# Editing a minibinder against a Faecalibacterium tetraphosphatase

The surface covered by this binder combined exposed strand edges, a methionine-rich hydrophobic patch and a rim of aromatic and charged side chains. It belonged to the asymmetrical bis(5'-nucleosyl)-tetraphosphatase of Faecalibacterium.

Target sequence: MKRDNTVAERKQFAMQYEKSCGAVIYTVQNGTRFYLVEQMQKGHVSLCKGHVEKDETELQTAEREIREETGLDVEFVEGFRKTIAYSPRMDCMKTVVLFLAYAEHTDARAQEEEVRAIQWLPFENAVEALTFDSTREILRQADAFLNG

Starting minibinder, 65 residues: LLFEFESEDSDEIYEPKLIIEGKNKAKLIFEIKKNKEYDGYILEIYIFFDDNDDIISVDAELYKK

Predicted starting complex, target first:
Amino acid sequence: MKRDNTVAERKQFAMQYEKSCGAVIYTVQNGTRFYLVEQMQKGHVSLCKGHVEKDETELQTAEREIREETGLDVEFVEGFRKTIAYSPRMDCMKTVVLFLAYAEHTDARAQEEEVRAIQWLPFENAVEALTFDSTREILRQADAFLNG
Amino acid sequence: LLFEFESEDSDEIYEPKLIIEGKNKAKLIFEIKKNKEYDGYILEIYIFFDDNDDIISVDAELYKK
Repeated sequence: MKRDNTVAERKQFAMQYEKSCGAVIYTVQNGTRFYLVEQMQKGHVSLCKGHVEKDETELQTAEREIREETGLDVEFVEGFRKTIAYSPRMDCMKTVVLFLAYAEHTDARAQEEEVRAIQWLPFENAVEALTFDSTREILRQADAFLNG
Repeated sequence: LLFEFESEDSDEIYEPKLIIEGKNKAKLIFEIKKNKEYDGYILEIYIFFDDNDDIISVDAELYKK
């Protein structure tokens, strides 16, 4: 005999899991730091990142995605690794691992299929340009890390 | 570890709540909006991760508010 009227019925819901890696990319021009932001074809402004491919490490993914999306070669800064987790759609959980990377050469080219435009912006302008609070916070943490 | 909402369709998922349930476990709670099947439902996502904040597994439950 069932008598449970105090517990909401719960159903298993199938979830997909995705993982991406990328970086906060910066350069220095005349003593001023500039950060790379990407204006995405979908309409938001984000950091450079992309999906992990079979058997890649996180850093391998980040380096490959940076080259694919921007054409840049970068040097990763030790000691900075941050993770964002979010739901891009109802049936998906995604994580993004973000490193910190220095670009000596700044002639970036957008990979036009996903990225509409690339900008190099000073810290405050870069924070303002980013669409989502999580990426803004990661950028603040990167800037603080580099200052400290 | 940051948990944030970065949906390009912000109308479908409303204001997640994050609950840390232990060193390697977290729960995200979403109210579903503007979905044909699940409007007004709660989606609970259970996240298990390792000491490097890598996600090991994700389970989810759905129930009506």

All structures and outcomes here were computed, and none was confirmed by experiment.

The binder's first strand paired with the backbone of target T83 and A85, and its sixth with target K11 and F13. Between them, hydrophobic side chains covered target M15, M90 and M93. Each design was made from, and compared with, the best so far, called the baseline. Edited positions always belong to the binder.

## I55T and K64F

Loop residue I55 rested on target Y17 and T95, while K64 in strand 6 had no lasting contact. The design ranked far worse and could not be placed reliably on the target. Threonine may have supplied too little hydrophobic surface, though K64F could also have contributed.

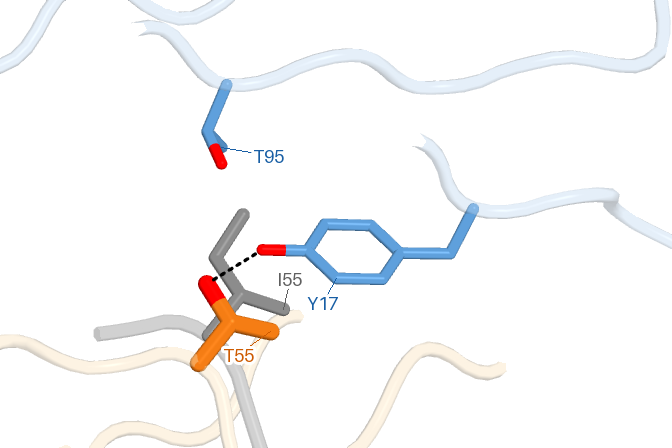
I55T beside target Y17 and T95, with the old side chain gray, the new one orange and target residues blue. Here and below, any dashes link polar atoms that lie close in one sampled model; the description keeps to bonds found in a majority of the models.

## E6Q and V58I

Loop residue E6 lay against target Y86 and F132, hydrogen-bonding to the tyrosine, and V58 in strand 6 touched target M15 and M93. Predicted binding improved, and both edits entered the baseline.

Q6 kept its aromatic neighbours and hydrogen-bonded to target S134, while the larger I58 also reached target Y17. Either fuller packing or less negative charge near the target's acidic helix could explain the gain.

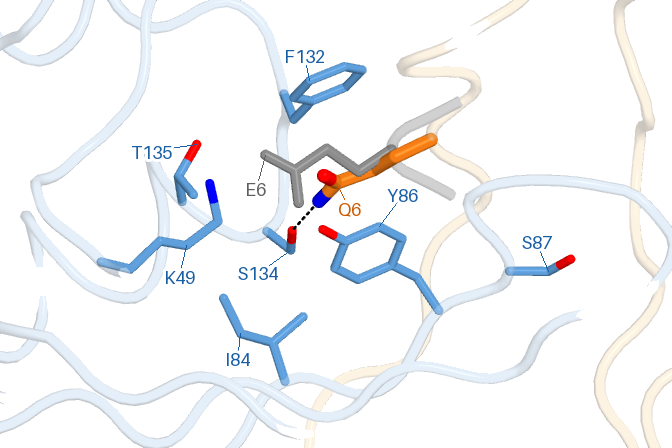
E6Q with target Y86, F132 and S134.

## L2V, N52W and I58T

L2 in strand 1 paired with target T83 and A85 and touched S134, E137 and I138. Loop residue N52 made a backbone hydrogen bond to target R81, and I58 covered target M15, Y17 and M93. A large predicted loss followed, with no dependable binding geometry. Shrinking the hydrophobic side chains or adding a bulky tryptophan may have spoiled the fit.

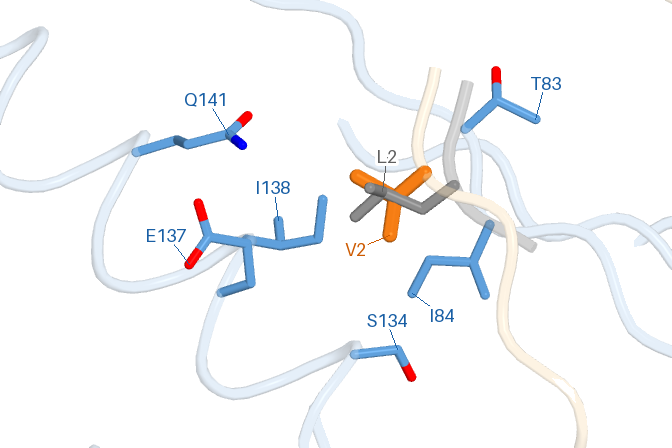
L2V near target I84, S134, E137 and I138.

## Q6L, D54E and I58V

Q6 contacted target Y86, F132 and S134, loop residue D54 formed salt bridges with target K19 and R81, and I58 reached target Y17. This design scored below the baseline. E54 preserved the salt bridges, but L6 lost the hydrogen bond to target S134 and V58 fell short of Y17, making those edits the likelier causes.

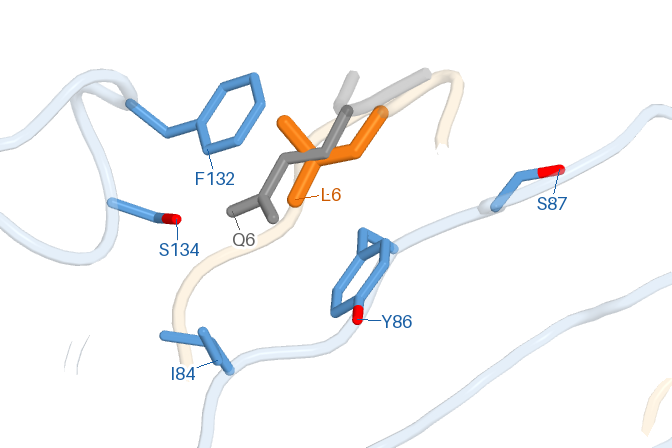
Q6L beside target Y86, F132 and S134.

## Q6I and L62W

Q6 hydrogen-bonded to target S134, while L62 in strand 6 paired with target K11 and leaned on F13 and M90. Predicted affinity fell sharply, and no convincing complex emerged. Isoleucine offered no side-chain hydrogen bond, and tryptophan may have been too large for the leucine's site.

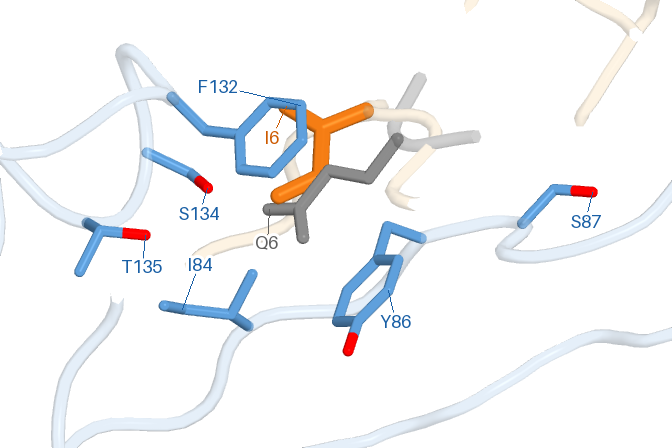
Q6I with target Y86, F132 and S134.

## E4R and I45Y

E4 in strand 1 paired with target A85 and hydrogen-bonded to D133 and S134. I45 in strand 5 sat on target M15 and M93. The pair ranked far worse, leaving the binder's position uncertain. Arginine could not accept hydrogen bonds as glutamate did, and tyrosine may have crowded the methionines.

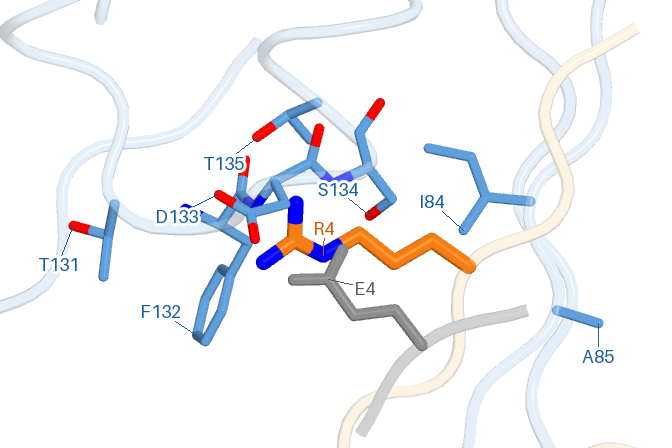
E4R, laid onto the earlier design's pose, near target A85, D133 and S134.

## F3K and A60I

F3 in strand 1 touched target A85, and A60 in strand 6 paired with the backbone of target F13 while contacting F13 and M15. Predicted binding was greatly reduced, with no reliable arrangement to inspect. A charge beside the hydrophobic patch or a branched side chain in tight space could have disturbed strand pairing.

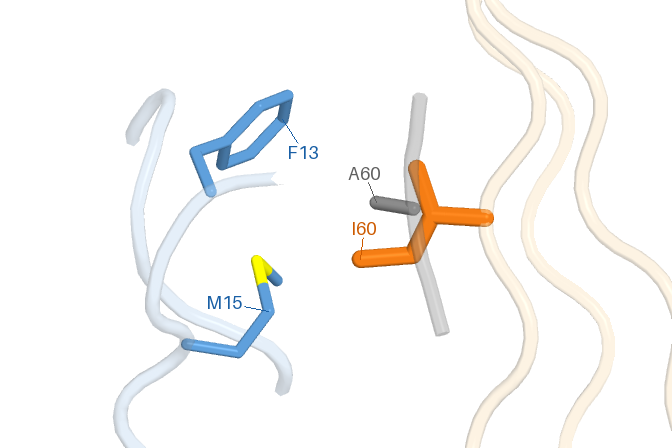
A60I beside target F13 and M15.

## L2H and L62E

L2 lay against target S134, E137 and I138, and L62 against target F13 and M90. The result scored far below the baseline and lacked a trustworthy placement. Both edits put polar groups where leucine had packed, which probably made burial more costly.

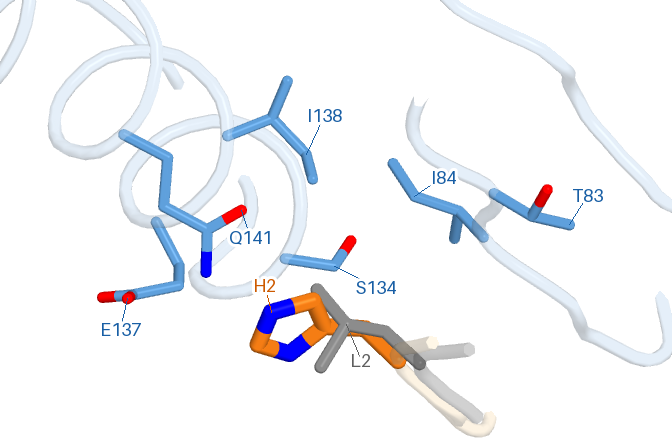
L2H near target S134, E137 and I138.

## A60E and E61F

In strand 6, A60 faced target F13 and M15, and E61 formed a salt bridge with target R10. The predicted loss was large, and the binding geometry was unresolved. The edits plausibly put charge on a hydrophobic surface while removing it from a complementary arginine.

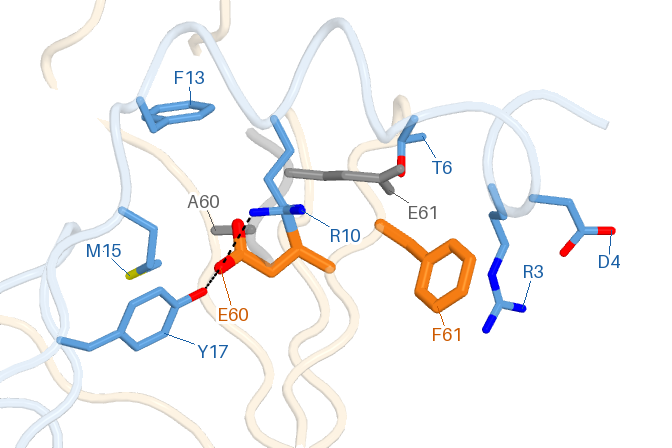
A60E and E61F with target R10, F13 and M15.

## E4S and L43R

E4 hydrogen-bonded to target D133 and S134, close to the aspartate's like charge, and L43 in strand 5 touched target F13 and M90. Predicted affinity rose sharply, and this design became the baseline.

S4 retained only the backbone pairing with target A85. R43 still lay along target M90 and added hydrogen bonds to its backbone and to S87. Elsewhere, binder N52 gained hydrogen bonds to target E58 and R81. Arginine's long aliphatic stem and polar tip seemed well suited to the edge of the patch, although relief of repulsion at position 4 may also have helped.

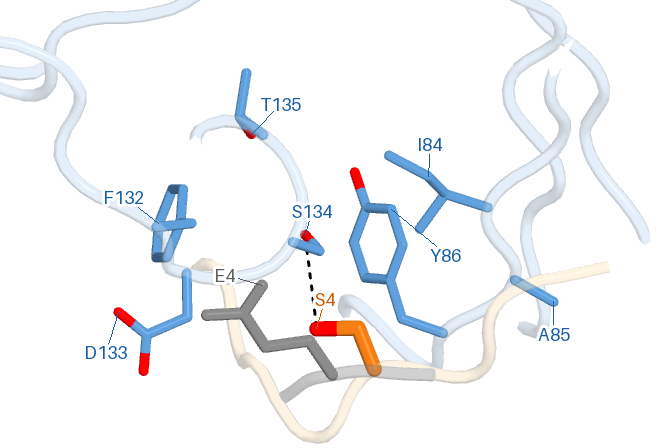
E4S near target A85, D133 and S134.

## Q6R and I32V

Q6 touched target Y86 and F132 and hydrogen-bonded to S134, while I32 in strand 4 contacted target M90. The design ranked far worse. R6 kept only F132, V32 still met M90, and binder N52 and D53 lost polar contacts. The damage seemed spread across the interface, and neither edit could be singled out.

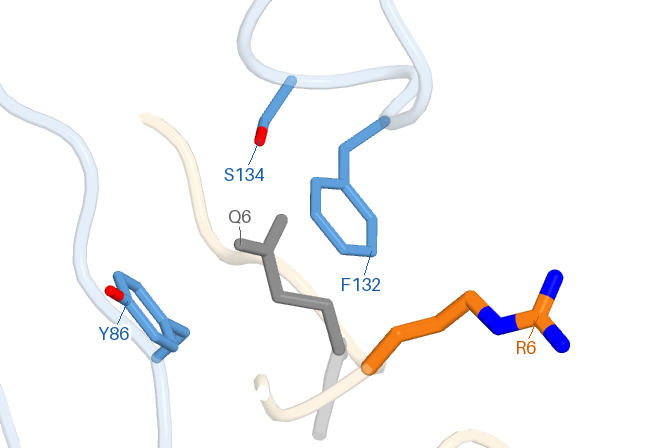
Q6R beside target Y86, F132 and S134.

## S4E and Q6R

S4 paired with target A85, and Q6 contacted target Y86, F132 and S134. Together the edits greatly reduced predicted binding. E4 hydrogen-bonded to S134, while R6 lay on both aromatic rings without a hydrogen bond. Binder Y38 lost target F13 and binder N52 lost target E58, suggesting a shift in the overall fit.

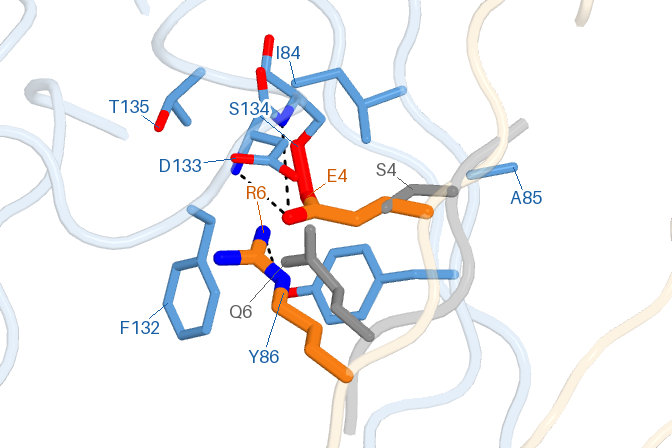
S4E and Q6R with target A85, Y86, F132 and S134.

## S4E and A60G

S4 and A60 paired with target A85 and F13 respectively, and the alanine also touched target M15. This combination scored far below the baseline. E4 bonded to target S134, and G60 kept its pairing but lost M15. Glycine's missing methyl group and greater flexibility may have weakened the strand, though S4E could share responsibility.

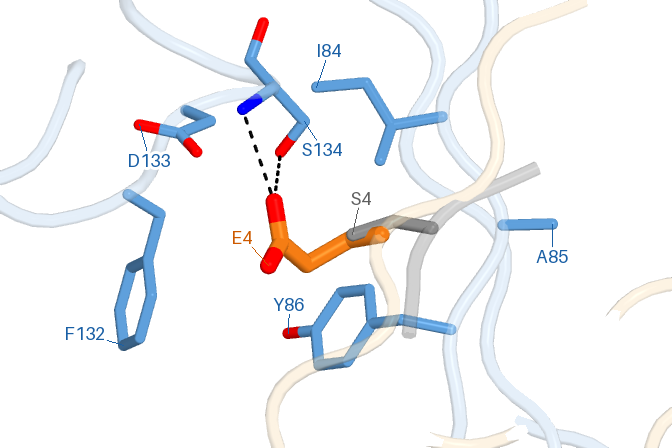
S4E near target Y86, F132 and S134.

## S4E, Q6R and L62I

S4 paired with target A85, Q6 bonded to target S134, and L62 covered target F13 and M90. Predicted affinity fell steeply. E4 took over the bond to S134, R6 rested on target Y86 and F132, and I62 traded packing with target M90 for K11. Since S4E and Q6R had already fared badly together, L62I evidently failed to rescue them.

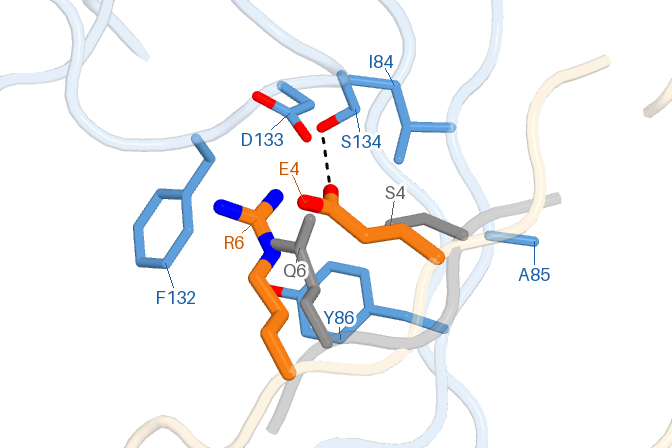
S4E and Q6R beside target Y86, F132 and S134.

## S4E, Q6R and Y14I

S4 paired with target A85, Q6 met target Y86, F132 and S134, and Y14 in strand 2 had no persistent target contact. The design ranked better, and all three edits were carried forward.

E4 hydrogen-bonded to target S134, and R6 now hydrogen-bonded to Y86 as well as touching both rings. Only Y14I separated this design from the S4E and Q6R pair, so it made the difference in that background. Yet I14 also stayed clear of the target, so direct contacts did not explain its effect. It may have altered packing within the binder.

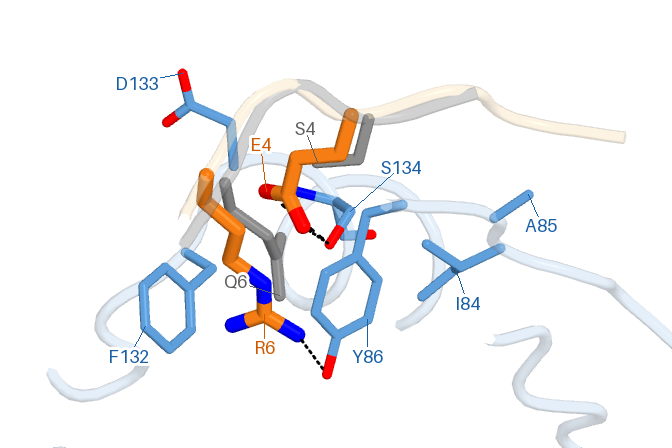
S4E and Q6R near target Y86, F132 and S134.

## R6S and E44L

R6 engaged target Y86 and F132, and E44 in strand 5 formed a salt bridge with target R10. The edits brought a large predicted loss. S6 touched only F132, and L44 had no stable partner. Losing the tyrosine contact, the charge pair or both probably accounted for the drop.

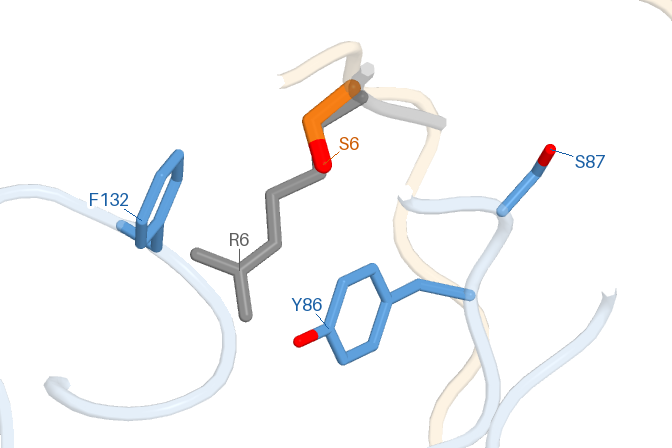
R6S with target Y86, S87 and F132.

## R43Q and D59Q

R43 hydrogen-bonded to target S87 and the M90 backbone, while D59 in strand 6 only grazed target Q12. Predicted binding was much reduced. Q43 kept the bond to M90 but lost its packing there and the bond to S87, and Q59 made no lasting contact. This suggested that arginine's reach mattered, although the edit was not tested alone.

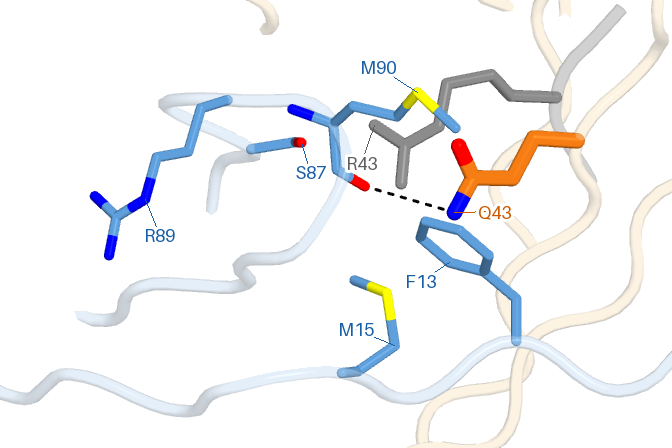
R43Q beside target S87 and M90.

## L1M and A60K

N-terminal L1 touched target T83, and A60 paired with target F13 and contacted M15. The design scored far below the baseline. M1 additionally reached target A85. K60 touched target F13 and M15 and bonded to the M90 backbone, but its backbone pairing with F13 disappeared. The long side chain may have pushed the chains apart.

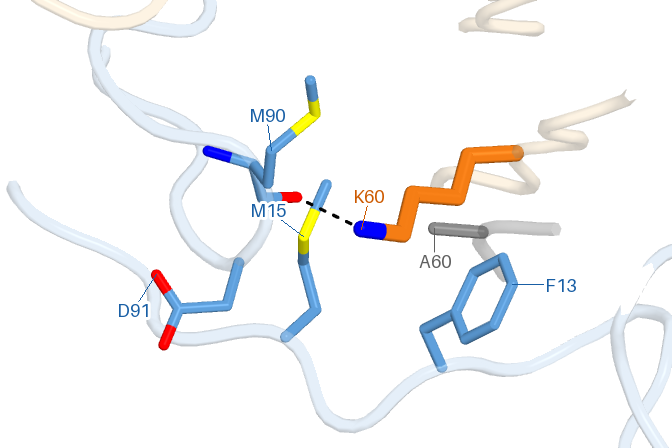
A60K among target F13, M15 and M90.

## R6Y and A60M

R6 hydrogen-bonded to target Y86, and A60 to the backbone of target F13. This pair ranked far worse. Y6 lay against target Y86 and F132, and M60 against F13, M15 and M90, but both hydrogen bonds were gone. Added hydrophobic contact apparently could not replace them.

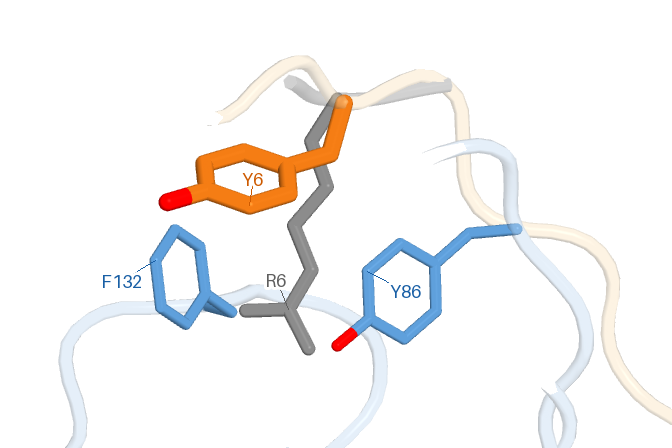
R6Y with target Y86 and F132.

## The final design and what this target wants

The best design came from the S4E, Q6R and Y14I step and ranked far better than the start, with a confidently predicted interface. Its net edits were E6R, Y14I, L43R and V58I, position 4 having returned to glutamate.

Final sequence: LLFEFRSEDSDEIIEPKLIIEGKNKAKLIFEIKKNKEYDGYIREIYIFFDDNDDIISIDAELYKK

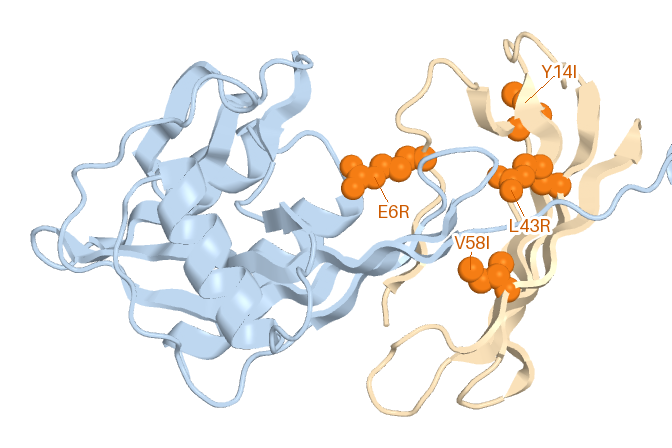
The final complex, with the target pale blue, the binder pale orange and side chains that differ from the start as orange spheres.

The predictions favored backbone pairing on both sides of the site: binder L2 and E4 with target T83 and A85, and binder A60 and L62 with target F13 and K11. They favored medium-sized aliphatic side chains at binder positions 2, 45, 55, 58 and 62, and alanine at 60.

At the rim, the preferred design used long polar side chains: binder R43 for target S87 and M90, and binder E44 and E61 for target R10. Binder R6, facing target Y86 and F132, was favored only alongside I14, and glutamine fared better in the designs that kept Y14.

The predictions argued against polar or bulky replacements in the hydrophobic patch, removing the acids near target R10, and giving up backbone pairing for extra side-chain contact. Because the edits came in groups, most of these preferences remained inferences.